# Substitutions in a minibinder against precorrin-2 dehydrogenase

The target is precorrin-2 dehydrogenase from Sphingomonadales, possibly a single domain of it.

Target sequence: MNSLPLFFRIRDRKVVVLGEGEAAEAKRRLVIRAGGECVGEPEAHHAALGFVAMEDEKQAEAAAIRLRCKGLLVNVTDRPALCDFTVPSIVDRDPVLIAVGTGGASAGLAKVLRLRIERILPQRLGALARALGTARAAMKARWASPAQRRRVLDVALDAGGALDVLAEHDDDAVGRWLATDDAETASGTHRIDLRSHDPEDLTLRDARLLGSADVVAHDPQVPEAILVRARADAIRCGIGEEPDEGLVVVIHAAP

Starting binder sequence: MSEFERYFLNIIRYMARQGYNEEEMEELAEALFESGGFTDEQQELYRSLAKDFFKRRGRRRKQ

Structure prediction before any mutation:
Amino acid sequence: MNSLPLFFRIRDRKVVVLGEGEAAEAKRRLVIRAGGECVGEPEAHHAALGFVAMEDEKQAEAAAIRLRCKGLLVNVTDRPALCDFTVPSIVDRDPVLIAVGTGGASAGLAKVLRLRIERILPQRLGALARALGTARAAMKARWASPAQRRRVLDVALDAGGALDVLAEHDDDAVGRWLATDDAETASGTHRIDLRSHDPEDLTLRDARLLGSADVVAHDPQVPEAILVRARADAIRCGIGEEPDEGLVVVIHAAP
Amino acid sequence: MSEFERYFLNIIRYMARQGYNEEEMEELAEALFESGGFTDEQQELYRSLAKDFFKRRGRRRKQ
């Protein structure tokens, strides 16, 4: 890992932005979008981060030195050797952020990755995240165990789940999910009858159950290629030997 | 020691740690003060501190 990826919280905080023209204005827009206040150098002692967007190389270098010697971390536009931090390629589905960096190896690679990720993400992903945040108390009330809450949410958010992160959802989706009885898959015993021993022939439902199980009871003939889709900490046992607790999946081999 | 003297010494020490020599520091001196907010007296203080810093550094290396 070539750098430490962090999300720096700047809401209601001052950020120094030095320079003129489009490069400086792009940094100011970024800071404002993240909830920060753009200030000049006289207020540098109130800030932790600084952006220097100057065309003159000596002026940019000098500004970076002045700011660092006041204790700021500094980004200098088009001068990677002068930067303490970089601004990655960003997918913004507020409050969800995805940042792509390549350590300076390829800006083109980072751009293409960001664009491809943007195309698969729903436009309303941020609304889903906010709705989940608002629903936190209701989730705690419905599922008292933290482990149970994690399991039901993992099932819901995964491919084909009620709240699939790659699908579009309306404003009522989380409320409907909380009101359903489908959360019974968070515990109890569930039977999987394999059609084949090819892991790609698992239904989405069976793959989710297997991935969430606390206990996997299985026929001896079930191949490791299927069993490795369970959690590494899941108990494996023979059919009829399973403990009566948590989420139990019973796998019957194909004919 | 004044706040400006402390700040200027921080700049000088920082640049020395980054491998700047005396000539390189002098080449940047004008740019360091072009953004304003420093009097001619403050700029002269910086130049005096930088000269003294490299004079002391030179004695240590000879010993």
């Amino acid at each position: 890992m070539n750098s430490l990826p962090l999300f720096f919280r700047i809401r209601d905080r001052k950020v120094v932005v030095l320079g003129e023209g489009e490069a400086a204005e792009a940094k100011r827009r970024l800071v404002i979008r993240a909830g920060g206040e753009c200030v000049g150098e006289p207020e540098a002692h109130h800030a932790a981060l600084g952006f220097v967007a100057m065309e003159d190389e000596k002026q940019a270098e000098a500004a970076a030195i002045r700011l660092r010697c006041k204790g700021l971390l500094v980004n200098v536009t088009d001068r990677p050797a002068l930067c303490d931090f970089t601004v990655p390629s960003i997918v913004d589905r507020d409050p969800v952020l995805i940042a792509v960096g390549t350590g300076g190896a390829s800006a083109g690679l980072a751009k293409v990755l960001r664009l491809r990720i943007e195309r698969i993400l729903p436009q309303r992903l941020g609304a889903l995240a906010r709705a989940l945040g608002t629903a936190r108390a209701a989730m705690k009330a419905r599922w008292a165990s933290p482990a149970q809450r994690r399991r039901v949410l993992d099932v819901a958010l995964d491919a084909g789940g009620a709240l699939d992160v790659l699908a579009e959802h309306d404003d009522d989706a989380v409320g409907r999910w909380l009101a359903t009885d489908d959360a019974e898959t968070a515990s109890g015993t569930h039977r999987i009858d394999l059609r084949s021993h090819d892991p790609e022939d698992l239904t989405l439902r069976d793959a989710r159950l297997l991935g969430s199980a606390d206990v996997v009871a299985h026929d001896p003939q079930v191949p490791e290629a299927i069993l490795v889709r369970a959690r590494a900490d899941a108990i494996r046992c023979g059919i009829g030997e399973e403990p009566d607790e948590g989420l139990v999946v019973v796998i019957h081999a194909a004919p | 020691m004044s706040e400006f003297e402390r700040y200027f010494l921080n700049i000088i020490r920082y640049m020395a740690r980054q491998g700047y020599n005396e000539e390189e520091m002098e080449e940047l001196a004008e740019a360091l003060f072009e953004s304003g907010g420093f009097t001619d007296e403050q700029q002269e203080l910086y130049r005096s501190l930088a000269k003294d810093f490299f004079k002391r550094r030179g004695r240590r290396r000879k010993q």

All structures and effects described here come from computational prediction rather than measurement.

## Tyrosine 7 to tryptophan, tyrosine 20 to tryptophan, glutamate 34 to threonine

With these substitutions, the binder's predicted hold loosens greatly compared with the reference, the best design so far (here, the starting one). In the reference, binder Tyr7 hydrogen-bonds to the backbone of target Arg66, while Tyr20 and Glu34 bond to target Glu61 and Gln59. The candidate cannot be placed reliably, so its contacts are unknown and no single substitution can be blamed.

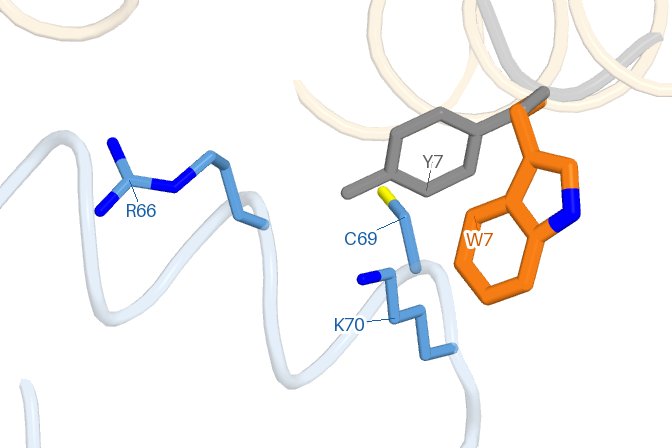
Tyrosine 7 to tryptophan, overlaid on the earlier pose near target Arg66, Cys69 and Lys70, with the old side chain gray, the new one orange and target residues blue. Throughout, dashed lines are the polar contacts of just the one model drawn; a bond that most other predictions lack is treated as absent in the text.

## Tyrosine 7 to leucine

This candidate's predicted affinity is far below the reference's. Leu7, in the binder's first helix, still rests against target Cys69 and Lys70 but cannot hydrogen-bond to the Arg66 backbone. Hydrophobic contact alone seems insufficient here.

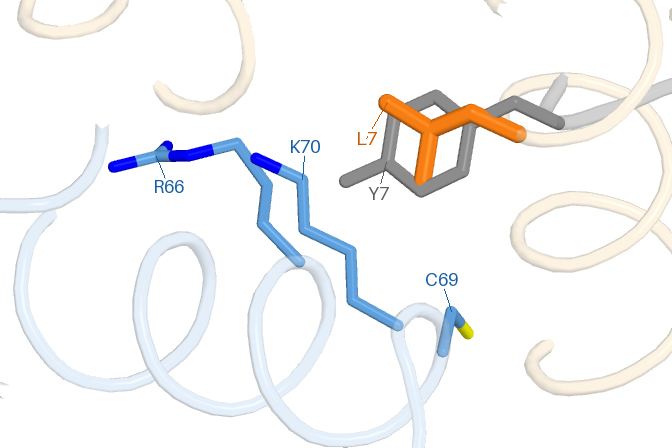
Tyrosine 7 to leucine, with target Arg66, Cys69 and Lys70.

## Serine 2 to threonine, asparagine 10 to arginine, tyrosine 20 to tryptophan

The modeled complex suggests that these substitutions leave binding about the same. Binder position 2 makes no lasting contact either way. Arg10 gains a hydrogen bond to the backbone of target Cys69, while Trp20 keeps the packing against target Glu61 but loses the bond to it. Gain and loss may cancel, and the reference stands.

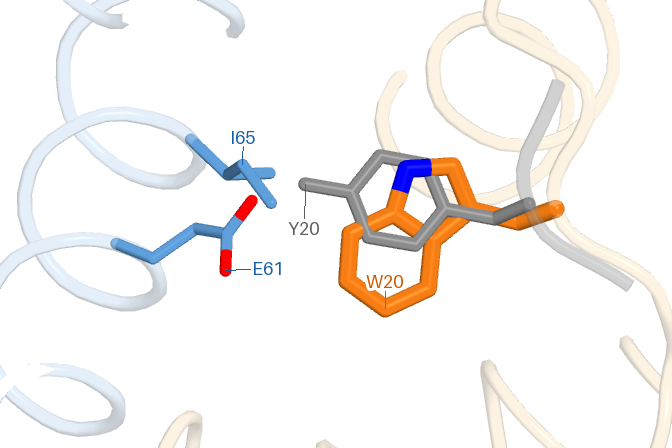
Tyrosine 20 to tryptophan, with target Glu61 and Ile65.

## Serine 2 to threonine, phenylalanine 8 to methionine, leucine 32 to isoleucine

With these three, the computed hold is essentially unchanged. Binder positions 2 and 8 stay off the interface. Ile32, in the second helix, keeps leucine's packing against target Ala62 and Ile65 and adds Arg66, but binder Ala31 and Glu34 each lose a hydrogen bond. Contacts appear to be redistributed without net benefit.

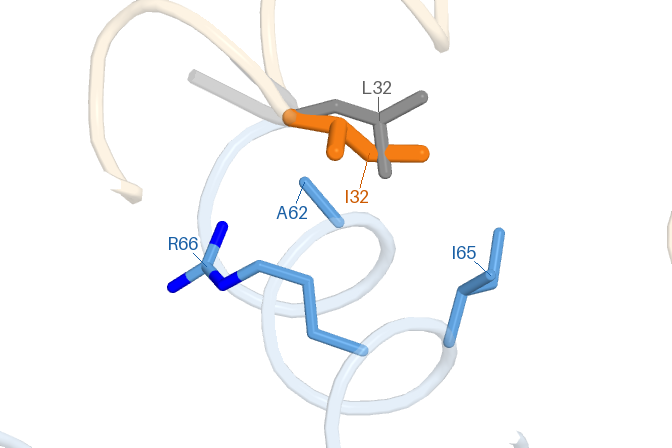
Leucine 32 to isoleucine, with target Ala62, Ile65 and Arg66.

## Tyrosine 14 to aspartate

Predicted affinity falls far below the reference, and no dependable pose emerges. Binder Tyr14 lies across target Ile65, Arg68 and Cys69 and hydrogen-bonds to Arg68. Aspartate might seem a good partner for arginine, but it probably cannot replace a broad ring covering a partly hydrophobic surface.

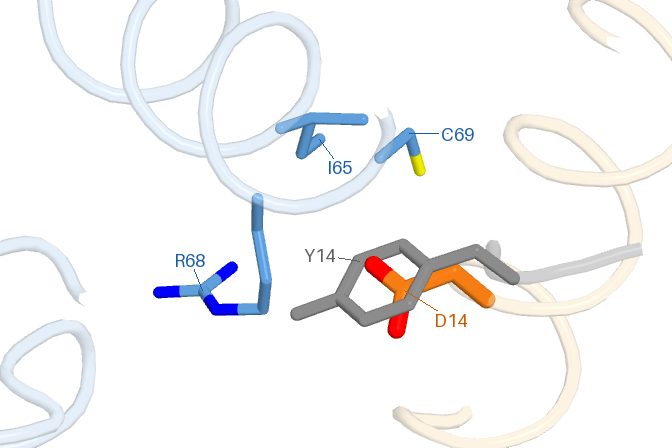
Tyrosine 14 to aspartate, with target Ile65, Arg68 and Cys69.

## Isoleucine 11 to valine, leucine 28 to tyrosine, alanine 31 to phenylalanine

The model suggests much looser binding and leaves the binder's position uncertain. In the reference, binder Ile11 touches target Cys69, Leu28 meets Lys58 and Glu61, and Ala31 sits against Lys58 and Gln59. Two new rings may crowd the second helix's contact face, though the shorter Val11 could also contribute.

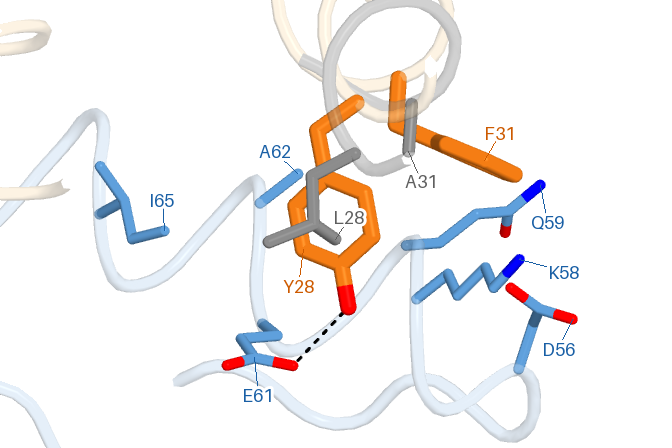
Alanine 31 to phenylalanine and leucine 28 to tyrosine, with target Asp56, Lys58, Gln59, Glu61, Ala62 and Ile65.

## Asparagine 10 to arginine

With arginine 10 alone, the predicted hold tightens. The binder's asparagine only grazes target Cys69, whereas the longer arginine reaches its backbone and donates a hydrogen bond, the likely source of the gain. This candidate becomes the reference.

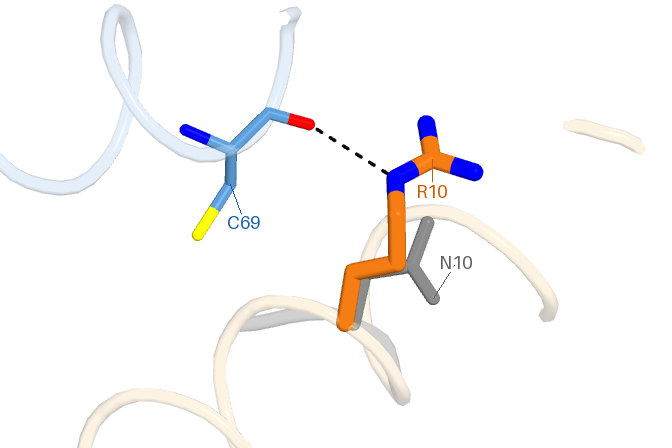
Asparagine 10 to arginine, with target Cys69.

## Alanine 31 to aspartate, leucine 32 to isoleucine, serine 48 to arginine

Computed affinity is far lower for this candidate. Binder Asp31 keeps alanine's contacts but brings a negative charge close to target Asp56. Repulsion is a plausible cause, though untested alone, since Ile32 preserves leucine's contacts and position 48 stays clear of the target.

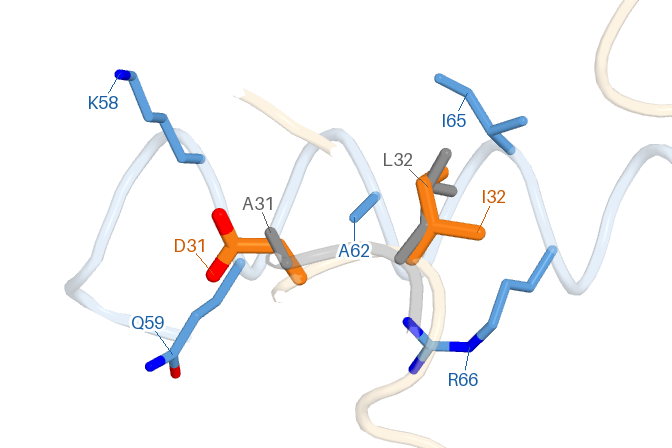
Alanine 31 to aspartate and leucine 32 to isoleucine, with target Lys58, Gln59, Ala62, Ile65 and Arg66.

## Tyrosine 20 to alanine, glutamate 27 to proline, leucine 32 to isoleucine

The modeled complex points to much weaker binding. Ala20, in a binder loop, gives up both the packing and the hydrogen bond with target Glu61. Pro27, like the glutamate, only brushes target Lys58, but proline may distort the second helix. Ile32 adds contact with target Arg66, while binder Ala31 loses its bond there. These effects cannot be separated.

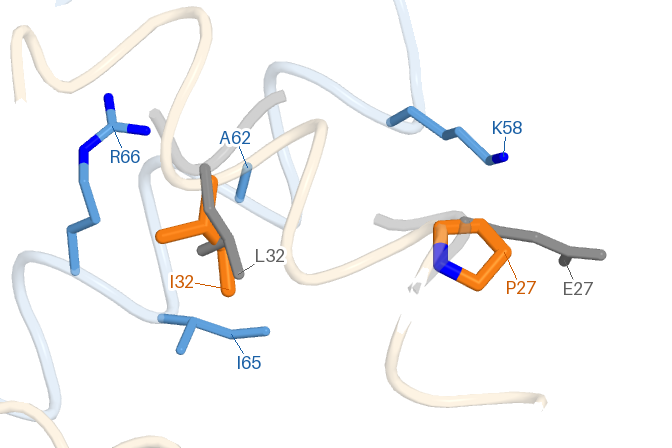
Leucine 32 to isoleucine and glutamate 27 to proline, with target Lys58, Ala62, Ile65 and Arg66.

## Tyrosine 7 to phenylalanine

Here the predicted hold loosens. Binder Phe7 packs against target Arg66, Cys69 and Lys70 but lacks the hydroxyl that bonds to the Arg66 backbone. Leucine's larger loss, although against an earlier reference, suggests that both ring and hydroxyl contribute.

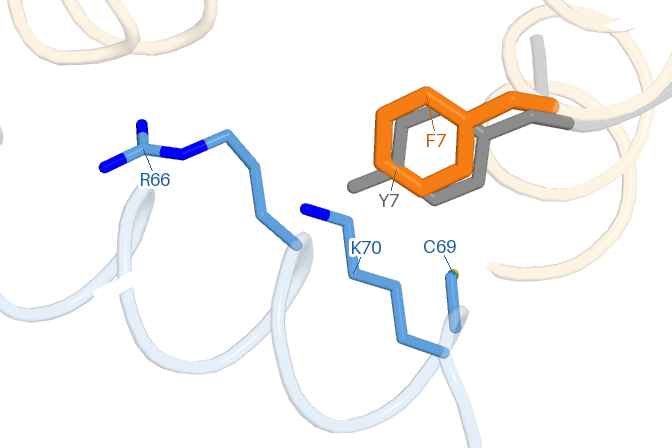
Tyrosine 7 to phenylalanine, with target Arg66, Cys69 and Lys70.

## Leucine 28 to methionine

Predicted affinity is similar to the reference's. Binder Met28 keeps contact with target Lys58 and Glu61 and adds Ala62, while binder Tyr20 stops packing against Glu61. A flexible hydrophobic chain of similar size seems to serve equally well, and leucine stays.

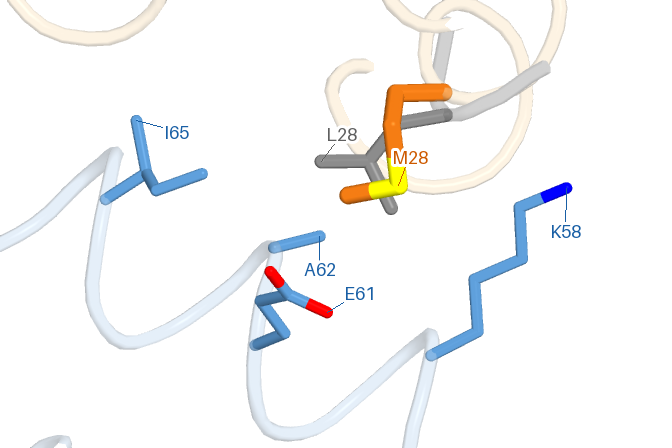
Leucine 28 to methionine, with target Lys58, Glu61, Ala62 and Ile65.

## Glutamate 27 to aspartate, phenylalanine 38 to tryptophan, glutamate 44 to alanine

The model suggests that this combination tightens binding. In a binder loop, Trp38 packs against target Arg66, which phenylalanine hardly reaches; a broad ring suits arginine's flat, charged end. Binder Ser35 gains a backbone hydrogen bond to Arg66, and Leu32 trades contact with target Ile65 for Arg66. Position 27 still only skims target Lys58, and position 44 makes no steady contact. Tryptophan is a plausible contributor but is not isolated, and all three substitutions enter the reference.

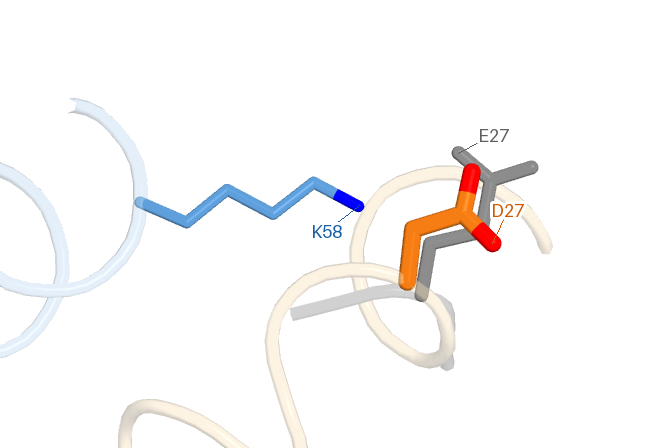
Glutamate 27 to aspartate, with target Lys58.

## Serine 35 to leucine

With leucine 35, the computed hold is about the same. The binder's serine hydrogen-bonds to target Gln59 and Arg66, whereas leucine packs against target Met54 and Gln59. The new packing may offset the lost bonds, and the reference is retained.

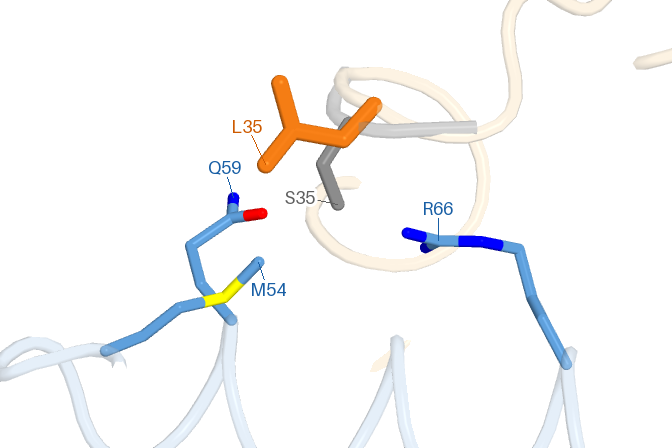
Serine 35 to leucine, with target Met54, Gln59 and Arg66.

## Tyrosine 7 to phenylalanine, tyrosine 20 to phenylalanine, leucine 32 to asparagine

Predicted affinity drops sharply, with no trustworthy placement of the binder. The phenylalanines lack the hydroxyls that bond to target Arg66 and Glu61, and Asn32 puts a polar group where leucine meets target Ala62 and Arg66. Phe7 is already unfavorable alone, and the other two may add to the loss.

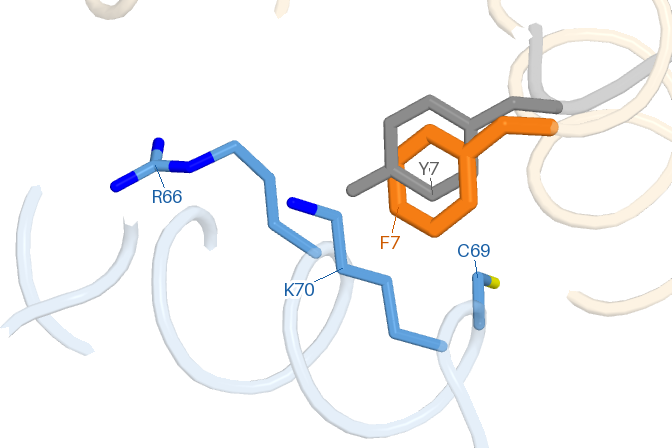
Tyrosine 7 to phenylalanine, overlaid on the earlier pose, with target Arg66, Cys69 and Lys70.

## Serine 35 to glycine

The modeled complex indicates tighter binding. Binder Gly35 loses serine's side-chain bonds to target Gln59 and Arg66 but keeps the backbone bond to Arg66, and binder Leu32 no longer packs against that arginine. The contacts do not explain the gain, though both leucine and glycine suggest that serine's hydroxyl is dispensable. This candidate becomes the reference.

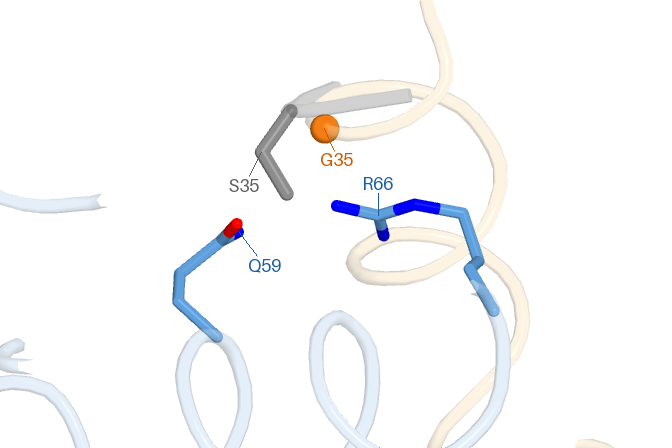
Serine 35 to glycine, with target Gln59 and Arg66.

## Tyrosine 20 to tryptophan, leucine 28 to methionine, aspartate 52 to glutamate

With these substitutions, the predicted hold is about unchanged. Binder Trp20 again packs against target Glu61 without bonding to it, Met28 matches leucine's contacts, and position 52 stays off the interface. A new backbone bond from binder Asp27 to target Lys58, and renewed packing of Leu32 against target Ile65, may compensate. None is carried forward.

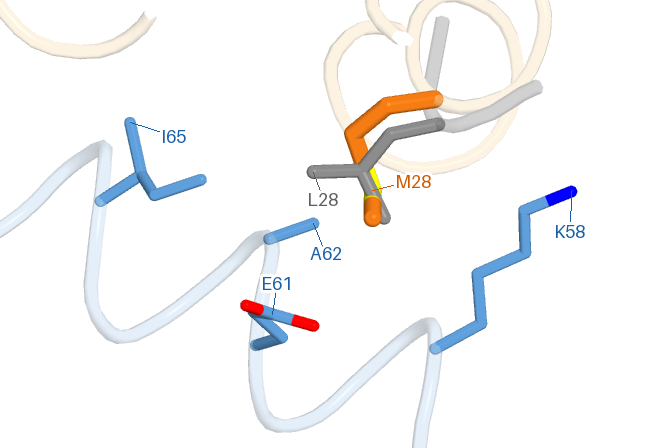
Leucine 28 to methionine, with target Lys58, Glu61, Ala62 and Ile65.

## Serine 48 to arginine

Computed affinity is similar to the reference's, so serine stays. Neither side chain, in the binder's third helix, makes steady contact with the target. This suggests that the earlier loss with Asp31, Ile32 and Arg48 owes little to the arginine.

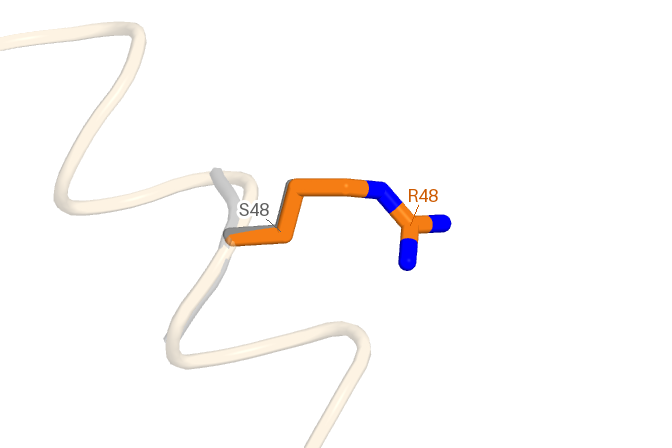
Serine 48 to arginine, with no target residue close enough to be drawn.

## What this target wants from a binder

The best design carries Arg10, Asp27, Gly35, Trp38 and Ala44. It has a confidently modeled interface and is predicted to bind far better than the starting design.

Final binder sequence: MSEFERYFLRIIRYMARQGYNEEEMEDLAEALFEGGGWTDEQQALYRSLAKDFFKRRGRRRKQ

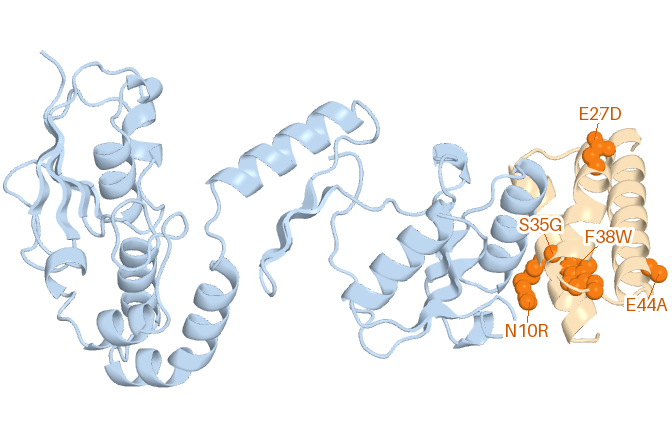
The final complex, with the target pale blue, the binder pale orange and side chains that differ from the start as orange spheres.

The predictions favor a binder that covers the target's helical stretch from Lys58 to Lys70. On the binder's first helix, they favor Tyr7 and Arg10 for hydrogen bonds to the backbone of target Arg66 and Cys69, and Tyr14 for its broad ring. Binder Ile11 and Met15 complete the hydrophobic cover around target Ile65. Loop position 20 appears to suit an aromatic ring against target Glu61.

On the binder's second helix, the predictions favor medium-sized hydrophobic side chains at 28 and 32, alanine at 31 and glycine at 35, with the backbones of the last two bonding to target Arg66. Trp38 belongs to a favorable combination, although its contact with Arg66 is not evident in the final model.

The clearest things to avoid are losing the hydroxyl or ring at binder position 7 and placing aspartate at 14. On weaker evidence from combined substitutions, the predictions also disfavor negative charge at 31, rings at 28 and 31, alanine at 20, proline at 27 and asparagine at 32.